# Side-chain replacements in a nanobody against an SGNH domain-containing protein

The target was an SGNH domain-containing protein from *Legionella parisiensis*.

Target sequence: MLVIALVGFYCKSKEGFLNRPFWKNFNEVNAQFVGPAWQYTKNDLCLKRYPFDEAKDYQWWFCMINKSKKPTVILLGNSFANQLYPGLLHNKLFSNETILSIGTCDAAKVGTTPLVDMPADPAFPCAGDRPLHQEKFINNIIKQNVGSLKYAIIAGLYGASEEYLARLKSRIDFLEKNHIKVIVFYLILFLIKKMLKAV

Starting nanobody, numbered sequentially rather than by an antibody scheme: QVQLAETGGGLVQPGGARTLSCAASESNIRGYDLGWYRQAPGKPRELVAEIEDDGKAFYGDSLKGRFTISRDNAANTVNLQMNNLAPEDTALYYCNAENWPSGYYYNYWGQGTQVTVSS

Backbone model:
């Protein structure tokens, strides 16, 4: 009990076990959640190339592309996925890629309900049917770029219900039909909670 | 369930033209995105053209305006007009229908029709 509690306290005081070698690549991904997020929400190149009229009424919209070439990587998901964009730009594995980050809603929970208990504000991008409208817009971008897109990154995932996983499968199946390799990132908070609860 | 049947394939001279047609088994193809894909030997299947329910069309990059897709919702057909055909257009051409009822993806393919451009 005391040893587990001290380990839990030590992890909190050291930002968890972020300094361990196992977590080095995870720390590099997490570092992209730090800094001014508004620098990485949209740029003129993306907005001109992929105009979405509905987003003019939104409180926020995400549309970023790093090069004028056709996209080779597409990043999809909610605001947590949007924060991965700057980290991908600094990753040597993606240094030659044209990375398009577009949309701001959970890729596996499109349609009927927002991710969180958000108000029914007409400017909120993930309320009502807006995620379905965004999905159709993004699907058309994917179809226009099937010759150049190699990878899709679906991030900010957190659900495990049958409905959530079926929606995720639908997203993956569409991408794979177009010969796009899919990489999924789940939000992993359970390990830290499990260590704290064991106290 | 949608069943799709392609017609109009065959042997074509370089510079020639061809119209492919696809008939759907459903009595109403409204609500579907309809398309043509092709697969040459040893290559992955690629998008040729797609036409949305509202009539908006998308084309693959390599086609350079030589191909035109159209849909006839009354006849339950989708057509591909191919002009100025070249040997690189030789492939098995597939009709495709897809939709997203309630956000769930459904995807249907025809058996394919061969187009061969001889040179």
């Amino acid at each position: 009990m005391l040893v587990i509690a001290l380990v839990g306290f030590y992890c909190k005081s050291k930002e968890g076990f972020l300094n361990r070698p196992f977590w080095k690549n995870f720390n590099e991904v997490n570092a992209q959640f730090v800094g001014p997020a508004w620098q990485y929400t949209k740029n003129d190149l993306c907005l001109k190339r992929y105009p979405f009229d509905e987003a003019k009424d939104y409180q926020w919209w995400f549309c970023m592309i790093n090069k004028s070439k056709k996209p080779t990587v597409i990043l999809l998901g909610n605001s947590f996925a949007n924060q991965l964009y700057p980290g991908l730009l600094h990753n040597k594995l993606f240094s030659n890629e044209t990375i398009l980050s577009i949309g701001t809603c959970d890729a596996a929970k499109v349609g009927t309900t927002p991710l969180v208990d958000m108000p029914a504000d007409p400017a909120f991008p993930c309320a009502g049917d807006r995620p379905l409208h965004q999905e159709k817009f993004i699907n058309n971008i994917i179809k226009q770029n099937v010759g150049s897109l190699k990878y899709a990154i679906i991030a900010g995932l957190y659900g495990a219900s049958e409905e959530y996983l079926a929606r995720l499968k639908s997203r993956i199946d569409f991408l794979e039909k177009n010969h796009i390799k899919v990489i999924v990132f789940y939000l992993i908070l359970f390990l830290i909670k499990k260590m704290l609860k064991a106290v | 369930q949608v069943q799709l049947a392609e017609t109009g394939g065959g042997l074509v001279q370089p510079g020639g033209a061809r119209t492919l047609s696809c008939a759907a088994s459903e009595s109403n193809i409204r609500g579907y995105d309809l398309g043509w894909y092709r697969q040459a030997p040893g290559k992955p299947r690629e998008l040729v053209a797609e036409i949305e329910d509202d009539g908006k069309a998308f084309y693959g990059d390599s086609l350079k305006g030589r191909f035109t897709i159209s849909r006839d919702n009354a006849a339950n057909t989708v057509n591909l007009q191919m002009n100025n055909l070249a040997p690189e257009d030789t492939a098995l051409y597939y009709c495709n229908a897809e939709n997203w009822p309630s956000g769930y993806y459904y995807n249907y393919w025809g058996q394919g029709t061969q187009v061969t451009v001889s040179s």

All structures and outcomes described here were predicted by computer, and none was measured in an experiment.

## Trial 1: Glu52 to Gln

Replacing Glu52 with Gln in the nanobody's CDR2 was predicted to boost binding greatly. The glutamate had formed a salt bridge with target Lys136 and a hydrogen bond with target Asn140; the neutral amide kept only the hydrogen bond. Elsewhere, binder Trp100 came to rest against target Ser170, while binder Leu47 lost contact with target Lys143. These changes did not readily explain so large a gain, but the charge at position 52 appeared dispensable. The variant became the incumbent, the design against which subsequent replacements were judged.

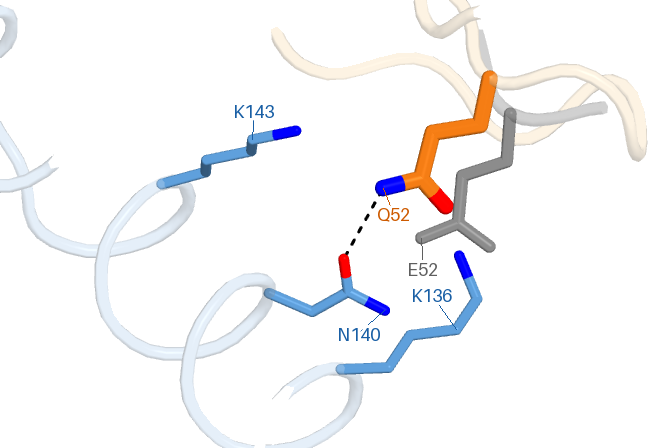
Glu52 to Gln near target Lys136, Asn140 and Lys143, with the old side chain gray, the new one orange and target residues blue. Each close-up shows one of several predicted models, with close polar atoms joined by dashes; only those that persist from model to model count as bonds in the text.

## Trial 2: Tyr105 to Asp

With Tyr105 of CDR3 changed to Asp, predicted affinity fell sharply. The tyrosine had lain against Ser170, Asp173 and Phe174 on a target helix, hydrogen bonding to Lys177 and, through its backbone, to Ser170. The variant could not be placed reliably on the target. A short carboxylate would plausibly cover less of this surface and be repelled by Asp173.

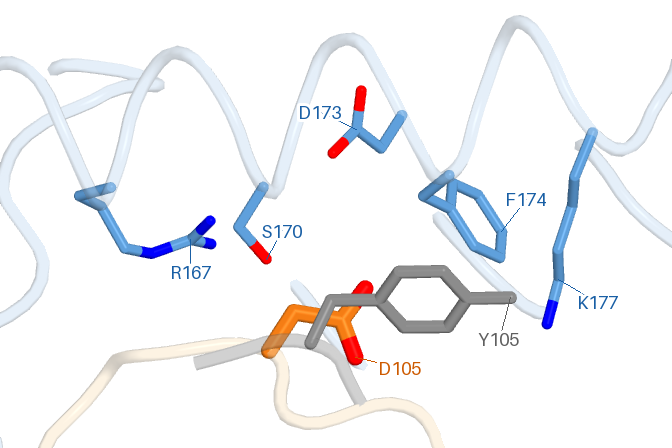
Tyr105 to Asp, shown with target Arg167, Ser170, Asp173, Phe174 and Lys177.

## Trial 3: Tyr105 to Arg

Arg in place of binder Tyr105 was also predicted to diminish binding severely. No dependable complex emerged to show what became of the tyrosine's contacts. Arginine is long enough to lie along a helix and could complement target Asp173, but it would also bring positive charge toward target Lys177. In this background it did not substitute for the ring, and Tyr105 stayed.

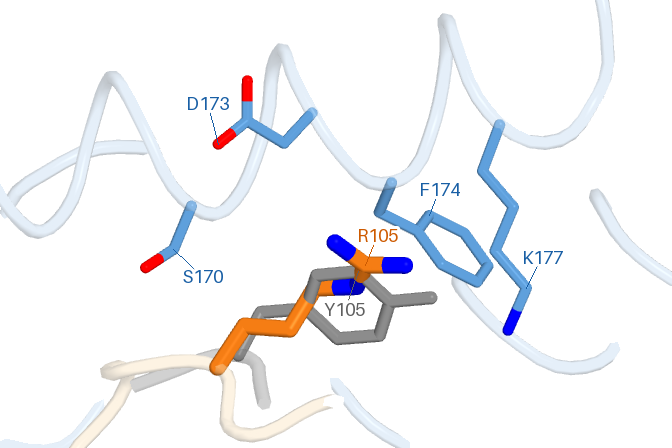
Tyr105 to Arg beside target Ser170, Asp173, Phe174 and Lys177.

## Trial 4: Tyr104 to Asn

Predicted affinity decreased when Tyr104, also in CDR3, became Asn. The ring had packed against target Ala166 and Arg167, whereas asparagine merely grazed these residues and Ser170. Binder Trp100 also lost its packing against target Glu135 and Ser170. The broad aromatic side chain may therefore have both covered the helix and helped to seat the rest of the loop.

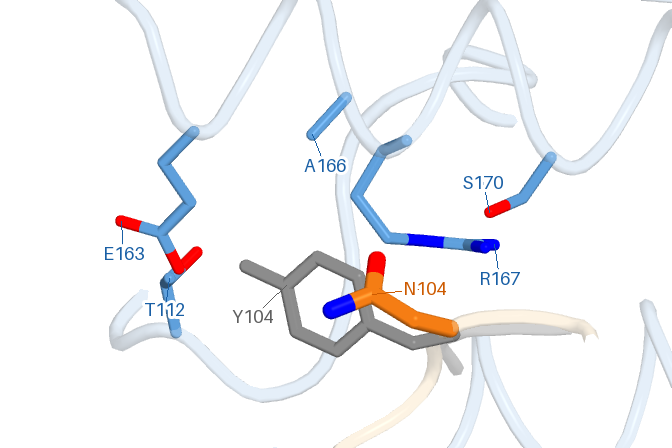
Tyr104 to Asn among target Thr112, Glu163, Ala166, Arg167 and Ser170.

## Trial 5: Phe58 to Met and Tyr105 to Arg

Changing Phe58 to Met in CDR2, together with Tyr105 to Arg, produced a large fall in predicted affinity. The pair removed aromatic rings from both target helices, since Phe58 had rested on target Asn140 and Gln144, and the modelled binding mode became uncertain. Arg105 alone had already caused a large loss, so methionine's own effect could not be judged, beyond its failure to compensate.

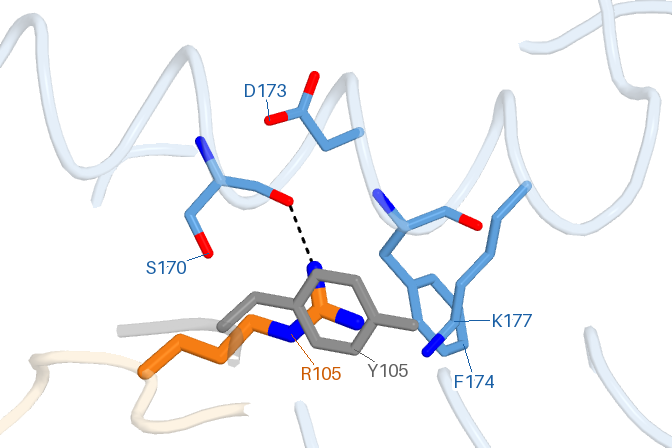
The Tyr105 to Arg replacement of this pair, with target Ser170, Asp173, Phe174 and Lys177.

## Trial 6: Phe58 to Tyr

The conservative replacement of binder Phe58 with Tyr was predicted to diminish binding. Tyrosine still packed against target Gln144 but no longer against Asn140. The added hydroxyl found no hydrogen-bonding partner on the target and may have shifted the ring from its best position. The incumbent kept Phe58.

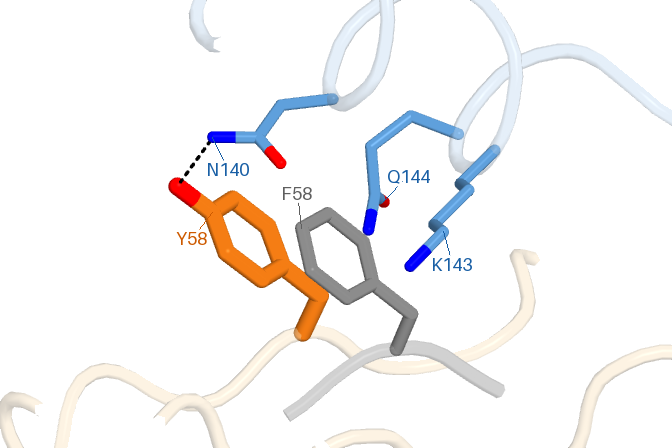
Phe58 to Tyr next to target Asn140, Lys143 and Gln144.

## Trial 7: Phe58 to Val and Gly103 to Ala

Predicted affinity decreased steeply when Phe58 became Val and Gly103, in CDR3, became Ala. No trustworthy arrangement of the complex was obtained. Valine may have been too short to span target Asn140 and Gln144, while alanine may have constrained the backbone through which Gly103 had hydrogen bonded to target Arg167. Neither replacement was tested alone, so the loss could not be apportioned.

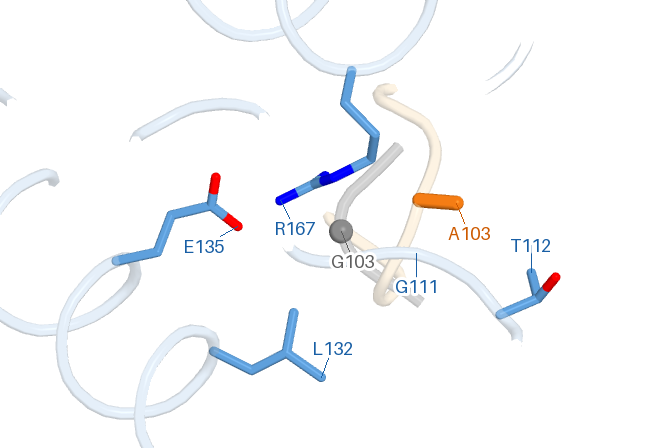
Gly103 to Ala, laid onto the earlier design's pose, with target Gly111, Thr112, Leu132, Glu135 and Arg167.

## Trial 8: Gly103 to Tyr

Binder Gly103 to Tyr, made alone, was predicted to diminish binding greatly. The variant had no well-defined position on the target, leaving the fate of the backbone hydrogen bond to target Arg167 unknown. Glycine permits backbone angles and close approaches that other residues resist, and the loop may have depended on either property.

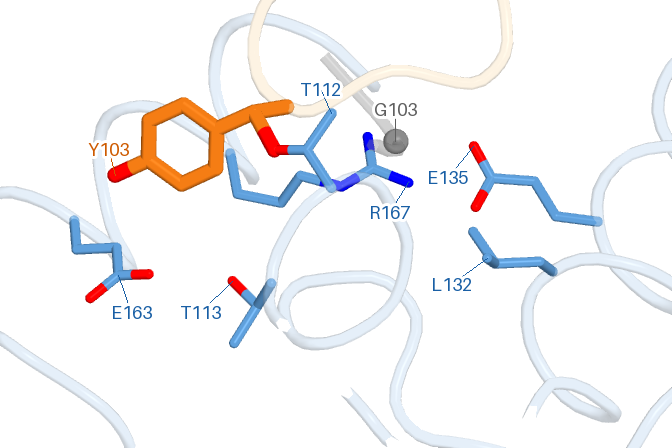
Gly103 to Tyr amid target Thr112, Thr113, Leu132, Glu135, Glu163 and Arg167.

## Trial 9: Ser102 to Thr and Tyr104 to Arg

Two CDR3 replacements, Ser102 to Thr and Tyr104 to Arg, together made predicted affinity fall. Serine had only brushed target Gly111, Thr112 and Arg167, and threonine brushed Arg167 alone. Arg104 kept the tyrosine's packing on target Ala166 but lost that on Arg167, perhaps because the like charges avoided each other. This was a plausible cause, although the trial did not separate the two replacements.

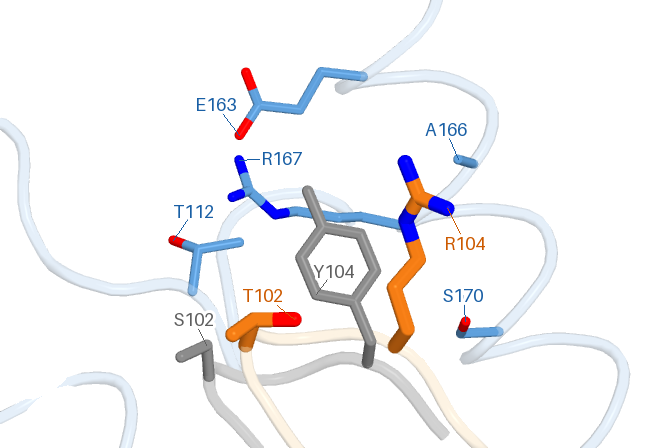
Ser102 to Thr and Tyr104 to Arg, with target Thr112, Glu163, Ala166, Arg167 and Ser170.

## Trial 10: Ser102 to Asp

Predicted affinity was essentially unchanged by replacing binder Ser102 with Asp. The aspartate made only glancing contact with target Val110 and Arg167 and formed no salt bridge with the latter. One marginal side chain had apparently been exchanged for another, and the incumbent was retained.

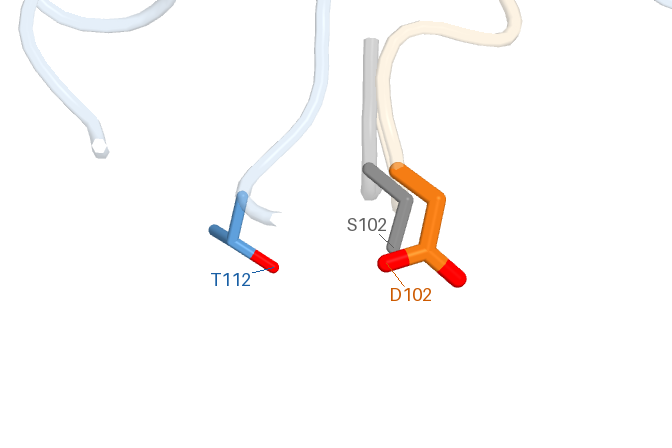
Ser102 to Asp near target Thr112.

## Trial 11: Trp100 to Arg and Tyr105 to Trp

Trp100 to Arg combined with Tyr105 to Trp, both in CDR3, brought a large decrease in predicted affinity. The complex could no longer be modelled with confidence. Trp100 had bridged the two target helices, touching Glu135 and Asn139 on one and Ser170 and Phe174 on the other. A flexible, charged chain might fill that space poorly, but the bulkier ring at position 105 could also have been responsible.

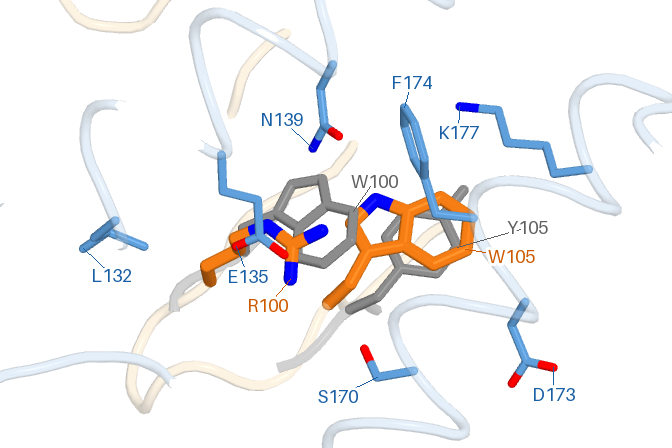
Trp100 to Arg and Tyr105 to Trp, with target Leu132, Glu135, Asn139, Ser170, Asp173, Phe174 and Lys177.

## Trial 12: Gln52 to Asn and Tyr105 to Arg

When binder Gln52 became Asn and Tyr105 became Arg, predicted affinity rose. The shorter amide kept the hydrogen bond to target Asn140 and added one to Lys143. Arg105 preserved the backbone hydrogen bond to target Ser170 and the packing on Ser170, Asp173 and Phe174, although it traded the hydrogen bond with Lys177 for a nearby like charge.

The surrounding interface also adjusted. Binder Asp53 gained a salt bridge with target Lys136, and binder Phe58 and Glu98 gained packing on target Lys143 and Phe174, respectively. Glu98 lost its salt bridge with Lys143, and binder Asn107 moved off target Lys177.

Because Arg105 had been strongly unfavorable alongside Gln52, its acceptance here evidently depended on Asn52, perhaps through a small reseating of the nanobody. Whether arginine itself helped remained unknown, as Asn52 was never tested with Tyr105. Both replacements passed into the new incumbent.

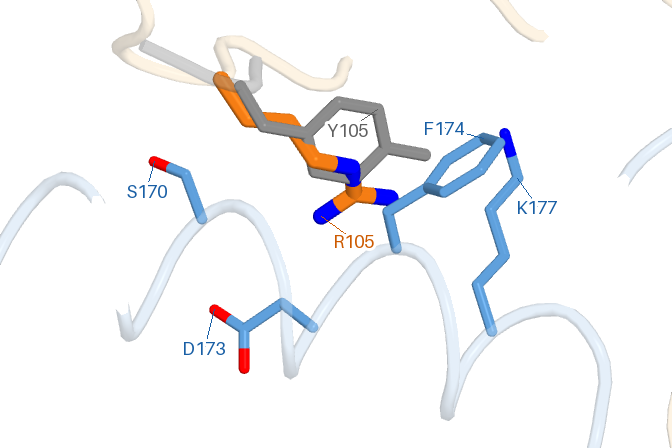
The Tyr105 to Arg replacement of this pair, against target Ser170, Asp173, Phe174 and Lys177.

## Trial 13: Asp33 to Glu

Lengthening Asp33 of CDR1 to Glu was predicted to diminish binding markedly. Aspartate had formed a salt bridge with target Lys143, and the variant yielded no reliable pose. Since the charge was conserved, the result suggested that the carboxylate's exact placement mattered.

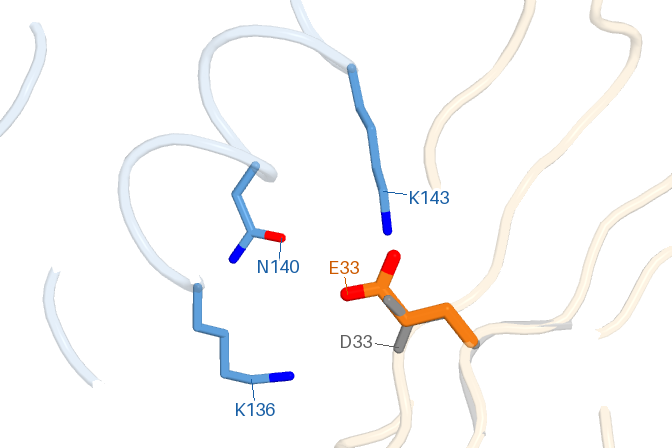
Asp33 to Glu, superimposed on the earlier design's pose, with target Lys136, Asn140 and Lys143.

## Trial 14: Tyr104 to Ser

Predicted affinity fell a long way with Ser in place of binder Tyr104, and the nanobody's placement became doubtful. Serine presumably could not reproduce the ring's coverage of target Ala166 and Arg167. As with asparagine, a small polar residue served this site poorly.

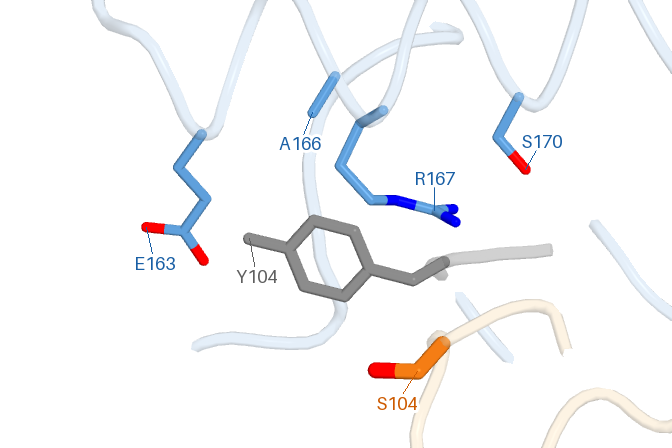
Tyr104 to Ser facing target Glu163, Ala166, Arg167 and Ser170.

## Trial 15: Ser102 to Arg

Replacing binder Ser102 with Arg increased predicted affinity. In the incumbent, this position already made a backbone hydrogen bond to target Arg167. Arginine kept it and reached Asp129, in a target loop, to form a new salt bridge. That pairing, unavailable to serine, threonine or aspartate, probably outweighed the like charge now close to Arg167. The variant became the incumbent.

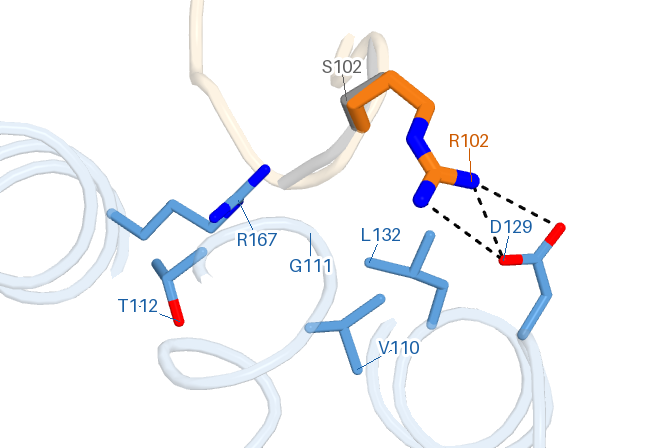
Ser102 to Arg among target Val110, Gly111, Thr112, Asp129, Leu132 and Arg167.

## Trial 16: Arg30 to Lys and Asp33 to Asn

The CDR1 replacements Arg30 to Lys and Asp33 to Asn were together predicted to diminish binding greatly. They left no convincing model of the complex. Arg30 had made no stable contact with the target, whereas neutralizing Asp33 precluded its salt bridge with target Lys143. The latter seemed the likelier cause, though it was not isolated.

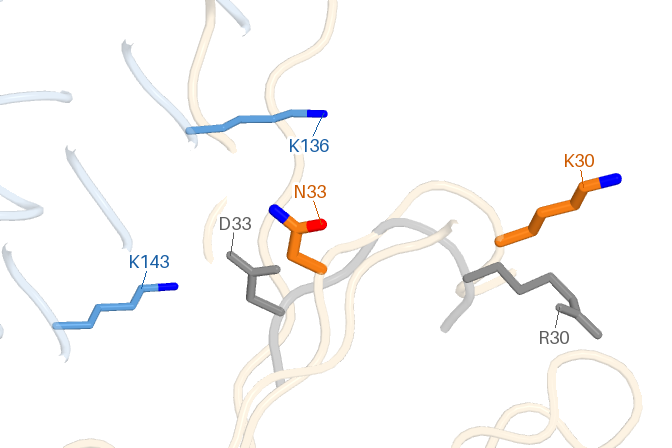
Arg30 to Lys and Asp33 to Asn, with target Lys136 and Lys143.

## Trial 17: Glu98 to Gln

Glu98 to Gln, in CDR3, decreased predicted affinity sharply. Glutamate had packed on target Phe174 and formed a salt bridge with Lys177; with glutamine, the binding mode was unresolved. The two side chains are nearly identical in size, so the lost charge was the probable cause. The incumbent was kept.

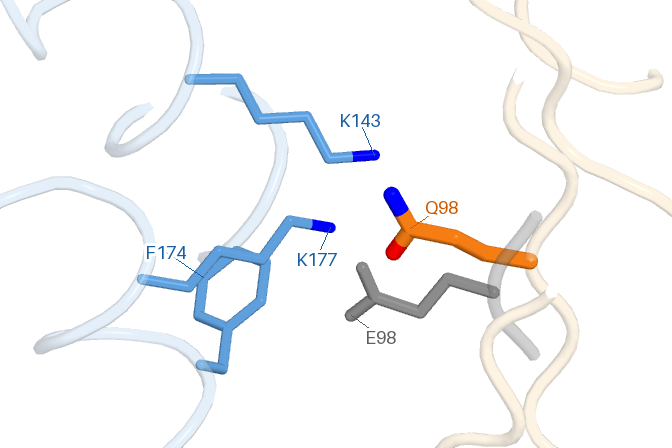
Glu98 to Gln beside target Lys143, Phe174 and Lys177.

## The resulting design

The best design was that of trial 15, which differed from the starting nanobody in carrying Asn52, Arg102 and Arg105. Its interface was modelled with confidence, and its predicted affinity was far higher than at the start.

Final sequence: QVQLAETGGGLVQPGGARTLSCAASESNIRGYDLGWYRQAPGKPRELVAEINDDGKAFYGDSLKGRFTISRDNAANTVNLQMNNLAPEDTALYYCNAENWPRGYRYNYWGQGTQVTVSS

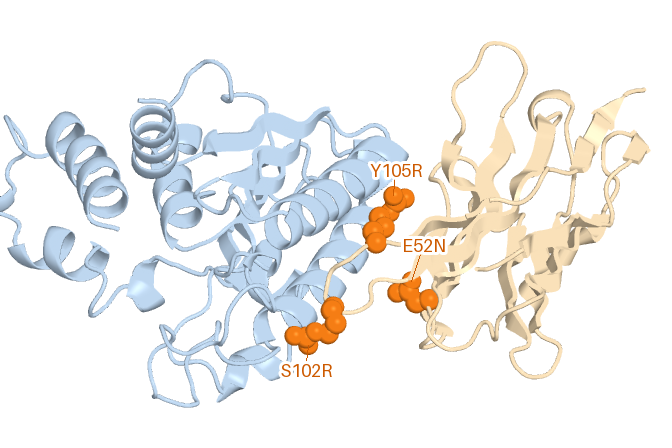
The whole final complex, with the target pale blue, the binder pale orange and the side chains that differ from the start as orange spheres.

## What the predictions favored against this target

The predictions favored precisely placed acids opposite the target's helical lysines: binder Asp33 and Glu50 at Lys143, Asp53 at Lys136, and Glu98 at Lys177. Position 52 was the exception, where a neutral amide bonding to target Asn140 was preferred. Framework contacts persisted but went untested, including binder Tyr37 and Trp109 on target Lys177, Pro44 and Arg45 on His179, and Asp61 with Lys70.

Aromatic side chains carried much of the packing, with binder Phe58 over target Asn140, Lys143 and Gln144, Trp100 between the helices, and Tyr104 over Ala166 and Arg167. Within CDR3, the predictions favored glycine at 103 and a long cation at 102 to reach target Asp129. Position 105, lying on target Ser170, Asp173 and Phe174, accepted tyrosine, or arginine when accompanied by Asn52.

The changes to avoid, on this computed evidence, were lengthening Asp33 and probably neutralizing it, neutralizing Glu98, adding a hydroxyl to Phe58, putting bulk at 103, shrinking Tyr104, and placing aspartate at 105.